The starting design is a 122-residue nanobody that sits against a largely helical face of an interleukin-20-like protein from cartilaginous fish.

Target: MRLLNDATFRSIPAEESCCFLNHLLRFYVENVFKHYTPTSDLIKRKTSSLANSFLSVKRDLRQCHAQRKCNCGEQSRAQIKKIQNAFEMLDQRAATVKAYSEVDILIRWMHGFQRN

Starting nanobody: QVQLQESGGGSVQAGGSLTLSCAASGYTENIIRMGWFRQAPGKENEGVAAIIPLFDYTTYADSVKGRFTISRDNAKDTVYLRMNSLKPEDTAIYYCASSNTFLSGVEAYAYWGQGTQVTVSS

Computed backbone of the complex, before any changes:
């Protein structure tokens, strides 16, 4: 079962997508990247690709953050909580490895946001 | 690519305060995280504080929590380390570093300043 389902991002109202991505990326920083250094070259490359994708949308994310003050609507908060709960159901190492393996999904969502 | 320049080091008596600055120049658009590290005589390099500027997300070593504050200048690519209630064990060379990745740890920081000495006398 995936933490990040594509149906999840499609359910986020367009005006909330920036806030949702900001909170999700912060969740990754606080819970995934903080606790586990990847040992696989593939996962290291995925993490580098995420950083590059973040830099490509950095201006748009900064603008949204300033305008919205990170207040997501109820829909976005529910989806963030769903992801957090699924992460917490796994032991910490398994949850971290799974979140790393799904970085490509986060990258796709950031590119989808940028095209809007 | 990125150049980092520390300033604000010096000598102070125990209980005093000092503020370090780190100015980033060059290709700063790729900076994701900036941090302060320190190396005391005879000790390993230690992470002190770090910030991801976009989120104002800050982290601190346990030894400095409540005493040190990392912050940034919104108008410039500059971060600050405000150090209060300084102790002799805070004596070290303080390094500014930057990273273009979300990974933490000293190995994730690609660019380093030359360091600034902080000396706290009893």
């Amino acid at each position: 079962m995936r933490l990040l389902n594509d149906a999840t991002f499609r359910s986020i109202p367009a005006e909330e997508s920036c806030c949702f991505l900001n909170h999700l990326l912060r969740f990754y920083v606080e819970n995934v990247f903080k606790h586990y250094t990847p040992t696989s070259d593939l996962i290291k490359r995925k993490t580098s690709s995420l950083a590059n994708s973040f830099l490509s949308v950095k201006r748009d994310l900064r603008q949204c953050h300033a305008q919205r003050k990170c207040n997501c609507g109820e829909q976005s908060r529910a989806q963030i909580k769903k992801i957090q709960n699924a992460f917490e159901m796994l032991d910490q190492r398994a949850a971290t490895v799974k979140a790393y393996s799904e970085v490509d999904i986060l990258i796709r969502w950031m590119h989808g946001f940028q095209r809007n | 690519q990125v150049q980092l320049q520390e300033s604000g080091g010096g000598s102070v008596q125990a209980g005093g305060s000092l503020t370090l600055s780190c100015a980033a120049s060059g290709y700063t658009e790729n900076i994701i995280r900036m941090g302060w590290f320190r190396q005391a005589p005879g000790k390993e390099n230690e992470g002190v504080a770090a910030i991801i500027p976009l989120f104002d997300y800050t982290t601190y070593a346990d030894s400095v929590k409540g005493r040190f504050t990392i912050s940034r200048d919104n108008a410039k690519d500059t971060v600050y380390l405000r150090m209060n209630s300084l102790k002799p064990e805070d004596t070290a060379i303080y390094y500014c570093a930057s990273s273009n990745t979300f990974l933490s740890g000293v190995e994730a920081y690609a660019y380093w300043g030359q360091g600034t000495q902080v000396t706290v006398s009893s």

Numbering runs sequentially along each chain rather than following an antibody scheme. All structures and effects on binding described here come from computation, not laboratory measurement.

From CDR3, the binder's F102 lies in a hydrophobic patch made by target V29, F33, L50, A51 and F54, while its L103 rests on target P38 and T47. CDR1 sets I32 against the same patch and hydrogen-bonds to target K58 through the backbone at binder E29 and I31. CDR2 uses I52, L54, F55 and Y57 to cover target L25, R26, V29, E30, F54 and R62. Each candidate is compared with the parent, the best design up to that point.

## Candidate 1: I32Y

In CDR1, the binder's I32 packs against target A51, F54 and L55. The I32Y variant is predicted to lose a great deal of affinity. No reliable pose emerges, so there are no new contacts to inspect. A large phenol ring probably fits poorly where the compact isoleucine sits.

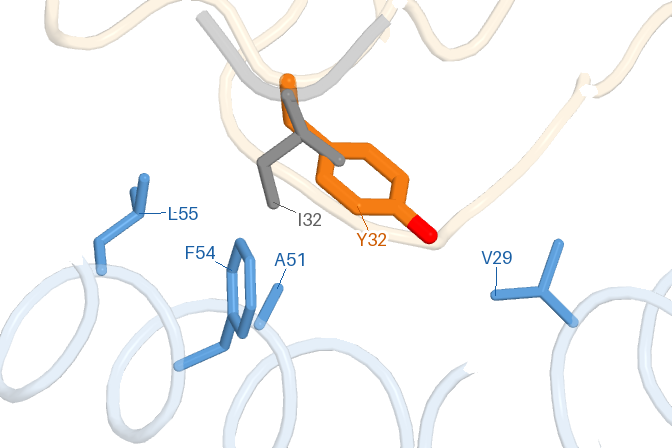
I32Y beside target V29, A51, F54 and L55, with the old side chain gray, the new one orange and target residues blue. The close-ups each come from a single predicted structure, whose polar contacts are dashed; some don't hold up in repeat predictions, and the text doesn't count them.

## Candidate 2: N30Q

The binder's N30, also in CDR1, only grazes target L55. Basically, N30Q leaves predicted binding where it is, and the parent stays. Glutamine grazes the same leucine, and binder L54 picks up target L61 to no evident benefit. Lengthening so peripheral an amide seems to matter little.

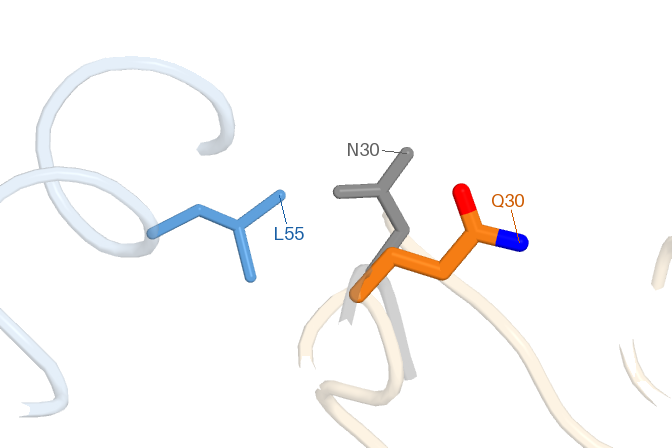
N30Q with target L55.

## Candidate 3: V106I

The binder's V106 lies in CDR3 and has no lasting contact with the target. In the model, the V106I variant engages about as strongly as the parent and is not kept. Isoleucine finds no partner either, so its extra carbon presumably adds nothing to the interface.

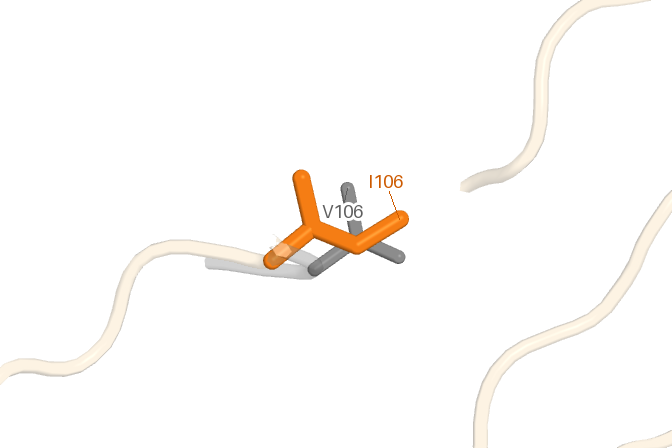
V106I, with no target residue near enough to draw.

## Candidate 4: E29M, R33K and F102Y

In the binder's CDR1, E29 makes a backbone hydrogen bond to target K58 and R33 has no steady contact, while F102 in CDR3 fills the hydrophobic patch. The combined variant probably binds far less strongly, by the prediction. It has no dependable pose. Burying a tyrosine hydroxyl among nonpolar side chains could be costly, but the three substitutions cannot be separated.

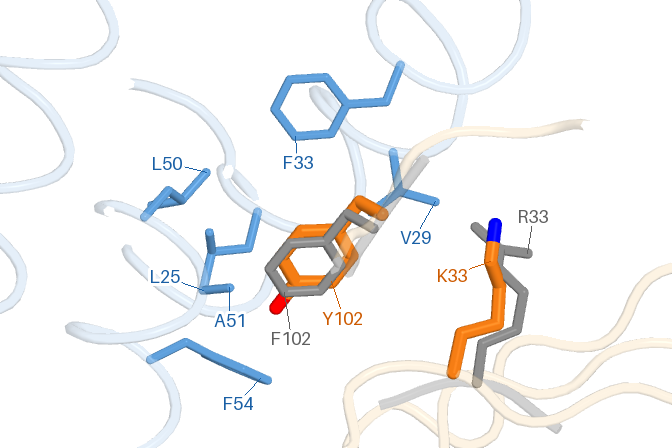
F102Y and R33K, shown with target L25, V29, F33, L50, A51 and F54.

## Candidate 5: N30W, I32V and F55Y

Binder N30 brushes target L55, and binder I32 packs on target A51, F54 and L55. In CDR2, F55 leans on target L25 and makes a backbone hydrogen bond to target R26. The variant is expected to lose much of its affinity. The model cannot place it with confidence. Added bulk at 30, a shorter side chain at 32 or a hydroxyl at 55 could each contribute.

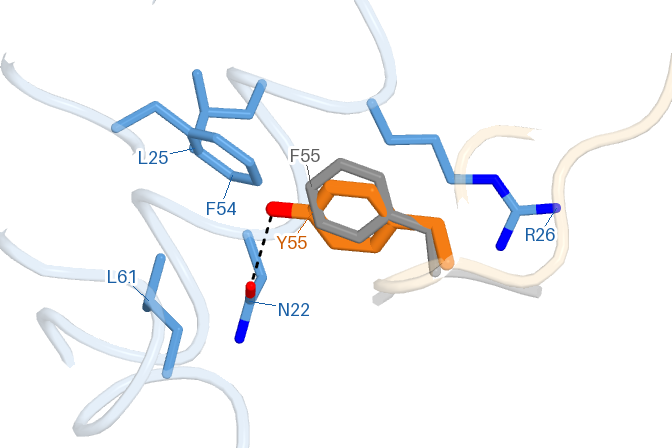
F55Y among target N22, L25, R26, F54 and L61.

## Candidate 6: N30S

This substitution shortens the binder's N30, which just reaches target L55. N30S moves computed binding essentially nowhere, so the starting design remains the parent. Serine keeps the glancing contact, although binder I32 slips off target L55. Position 30 appears indifferent among the polar residues tried singly.

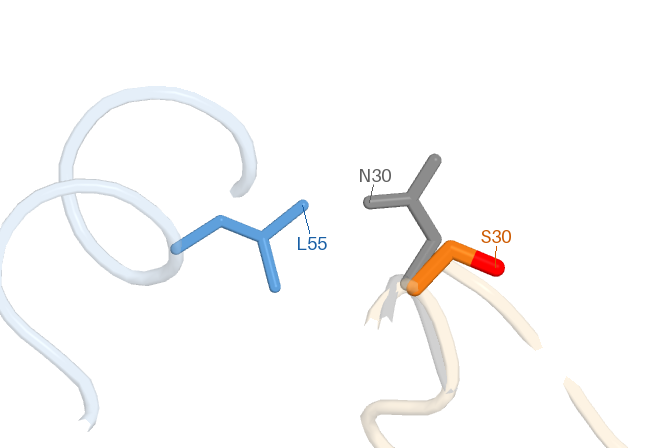
N30S next to target L55.

## Candidate 7: T28S, F55W and F102W

The binder's T28, in CDR1, skims target K58. Its F55 contacts target L25 and R26, and its F102 occupies the hydrophobic patch. The modelled variant engages the target far less strongly than the parent and has no convincing pose. Indole rings may overcrowd these sites, though no single substitution can be blamed.

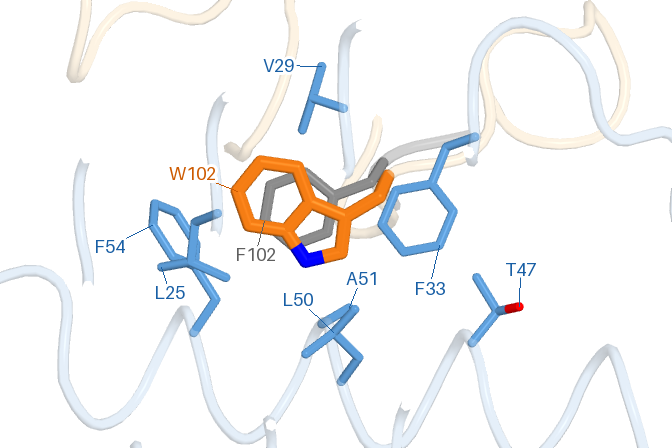
F102W with target L25, V29, F33, T47, L50, A51 and F54.

## Candidate 8: F102L

Here the binder's F102, which touches target V29, F33, L50, A51 and F54, changes alone. The prediction is that F102L binds less strongly. Leucine holds on to target F33, L50 and F54 but loses V29 and A51. Hydrophobicity alone seems insufficient, since it apparently takes the broad phenyl ring to span the patch.

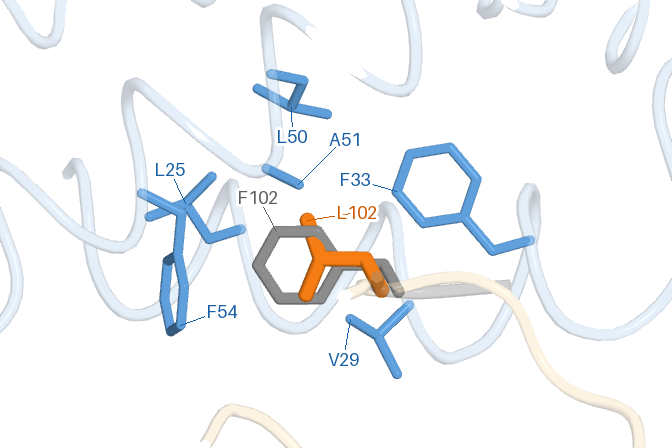
F102L against target L25, V29, F33, L50, A51 and F54.

## Candidate 9: I32P

Proline replaces the binder's I32, which rests on target A51, F54 and L55. The I32P variant is predicted to lose affinity heavily, and no trustworthy pose is found. Proline reaches less far and restricts the CDR1 backbone. Together with the tyrosine result, this suggests a site that is particular about shape.

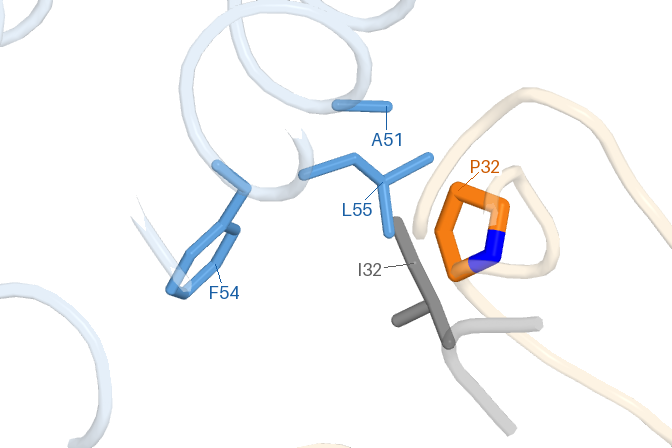
I32P near target A51, F54 and L55.

## Candidate 10: F55M

The binder's F55 packs on target L25 and bonds through the backbone to target R26. F55M pushes predicted binding upward, and this design becomes the parent.

Methionine packs on target L25, R26 and F54, without the backbone bond. Binder L54 gains packing on target K58 and a backbone hydrogen bond to target H65, and binder L103 reaches target F33, while binder I31 loses its bond to K58. The flexible side chain may let CDR2 settle more closely around the neighbouring leucine.

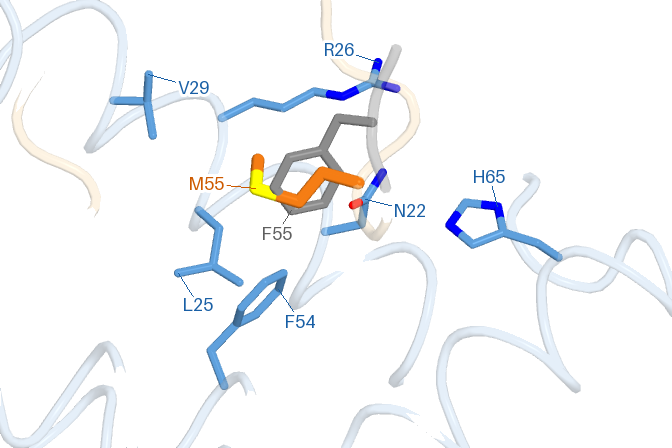
F55M with target N22, L25, R26, V29, F54 and H65.

## Candidate 11: Y57I

In this parent, the binder's Y57 in CDR2 lies across target R26, V29 and E30. The Y57I variant is computed to engage less strongly and is dropped. Isoleucine keeps R26 and V29 but misses E30, and the binder's new L54–H65 and L103–F33 contacts go too. Binder F102 gains target L25 and binder S104 bonds to the backbone of target F33, evidently without compensating. The long, flat tyrosine probably covers this partly polar edge better.

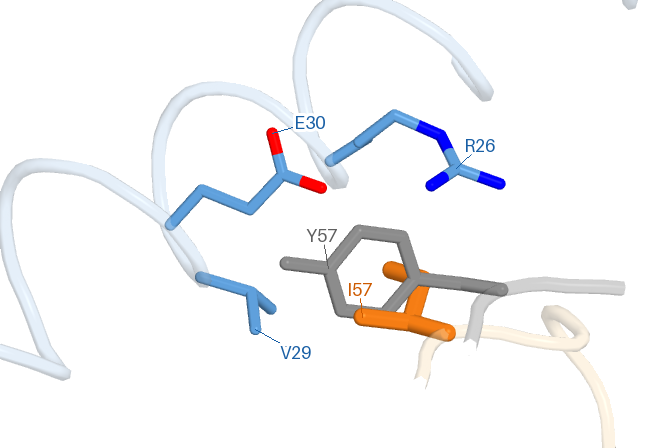
Y57I beside target R26, V29 and E30.

## Candidate 12: P53L, M55F and A110D

Neither the binder's P53 in CDR2 nor its A110 in CDR3 touches the target steadily, whereas its M55 packs on target L25, R26 and F54. Going by the model, the variant probably binds much less strongly. Its pose is unresolved. Phenylalanine at 55 docked in the starting design, so altered loop shape from P53L or A110D is a plausible, untested explanation.

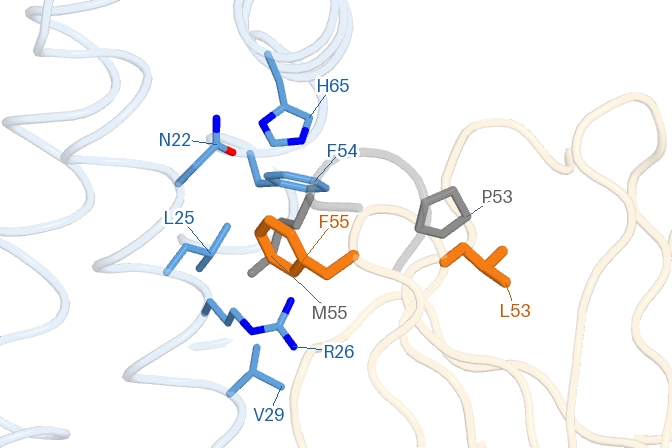
M55F and P53L, shown with target N22, L25, R26, V29, F54 and H65.

## Candidate 13: I31V, I32P and S104G

Binder I31 now just brushes target L55, binder I32 packs on target A51, F54 and L55, and binder S104 in CDR3 hydrogen-bonds to the backbone of target K34. The variant is expected to lose affinity sharply, and it yields no credible pose. I32P did the same alone in the earlier parent and may suffice here, so we learn little about the other two.

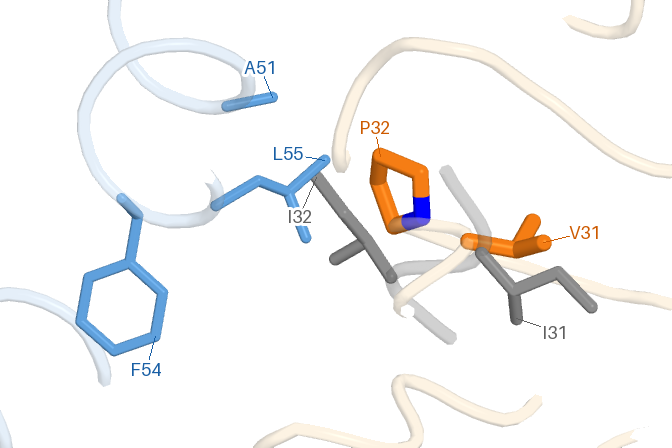
I32P and I31V with target A51, F54 and L55.

## Candidate 14: L54M

The binder's L54, in CDR2, packs on target F54, K58 and R62 and makes a backbone hydrogen bond to target H65. L54M pushes modelled binding downward. Methionine retains the same packing partners but not the bond to H65. A more flexible side chain may hold the loop less firmly, though the contacts offer only a partial explanation.

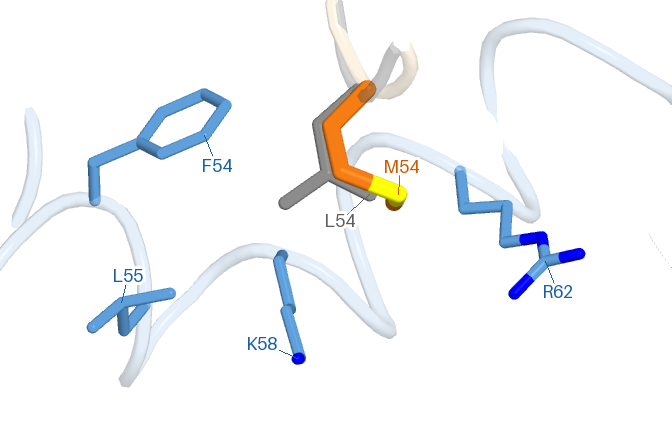
L54M among target F54, L55, K58 and R62.

## Candidate 15: F102I

The binder's F102 still spans target V29, F33, L50, A51 and F54. The F102I variant is predicted to engage far less strongly than the parent. Isoleucine touches V29, F33 and L50 but leaves A51 and F54 behind. Like leucine, it seems too small for the patch, and branching close to the backbone may worsen the fit.

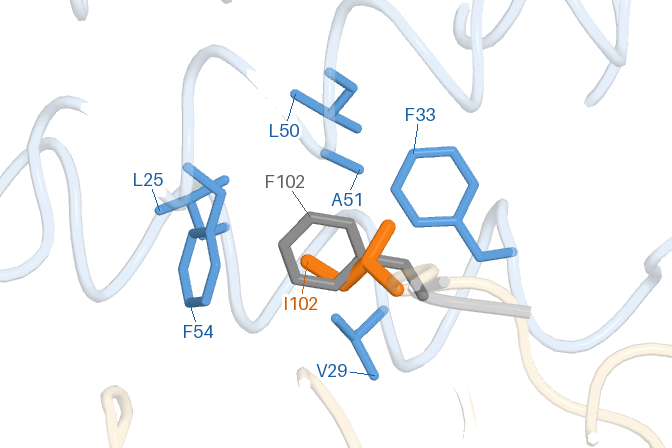
F102I against target L25, V29, F33, L50, A51 and F54.

## Candidate 16: N30S, L54Y and M55F

In the parent, binder N30 packs on target L55. Binder L54 contacts target F54, K58, R62 and H65, and binder M55 lies on target L25, R26 and F54. The prediction is that this variant binds more strongly, and it replaces the parent.

Binder Y54 keeps the packing on target F54, K58 and R62 and, in place of the H65 bond, both packs on and hydrogen-bonds to target N22. Binder F55 covers target L25, R26 and V29 and regains its backbone bond to R26, while S30 only grazes target L55. Binder Y57 loses target R26, and binder L103 loses target F33. The tyrosine's stiff ring and polar tip offer an attractive explanation, but L54Y is never tested alone, so the credit belongs to the combination.

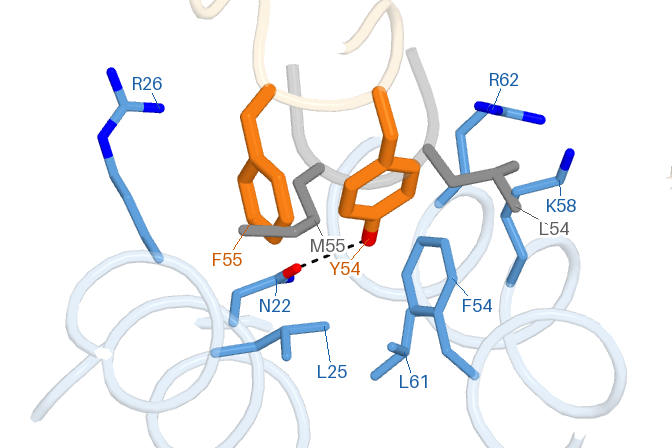
L54Y and M55F with target N22, L25, R26, F54, K58, L61 and R62.

## What the target wants

Candidate 16 is the best design overall, with a confidently modelled interface and predicted binding far better than the start. Since position 55 has reverted, it differs from the start only by N30S and L54Y.

Final nanobody: QVQLQESGGGSVQAGGSLTLSCAASGYTESIIRMGWFRQAPGKENEGVAAIIPYFDYTTYADSVKGRFTISRDNAKDTVYLRMNSLKPEDTAIYYCASSNTFLSGVEAYAYWGQGTQVTVSS

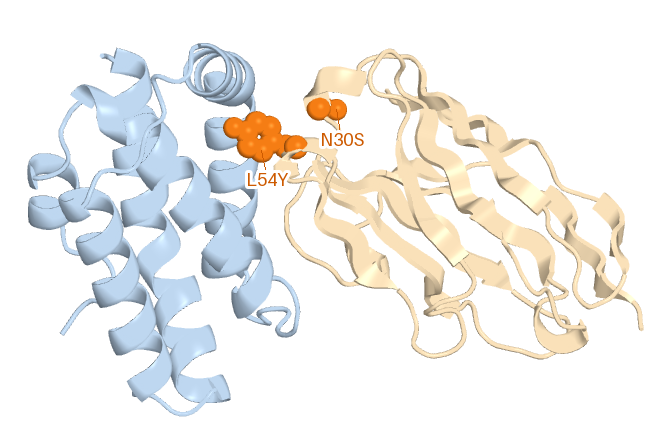
The final complex, with the target pale blue, the binder pale orange and side chains that differ from the start as orange spheres.

The predictions favor a closely fitted hydrophobic centre, with phenylalanine at binder 102 spanning target L25, V29, F33, L50, A51 and F54, and isoleucine at binder 32 against target A51, F54 and L55. In CDR2 they favor tyrosine at 57 over target V29 and E30, and a nonpolar residue at 55: methionine beside L54, or phenylalanine in the best design, where Y54 reaches target N22.

The final model also has binder E29 in a salt bridge with target K58, I52 on target V29, L103 on target P38, T47 and Y100, and S104 bonded to the backbone of target F33, though none of these is varied alone. Binder positions 30 and 106 tolerate the conservative changes tried.

The predictions argue against leucine or isoleucine at 102, tyrosine or proline at 32, isoleucine at 57 and methionine at 54. Tyrosine and tryptophan at 55 or 102 appear only in combinations that fare badly, so they are suspect rather than excluded.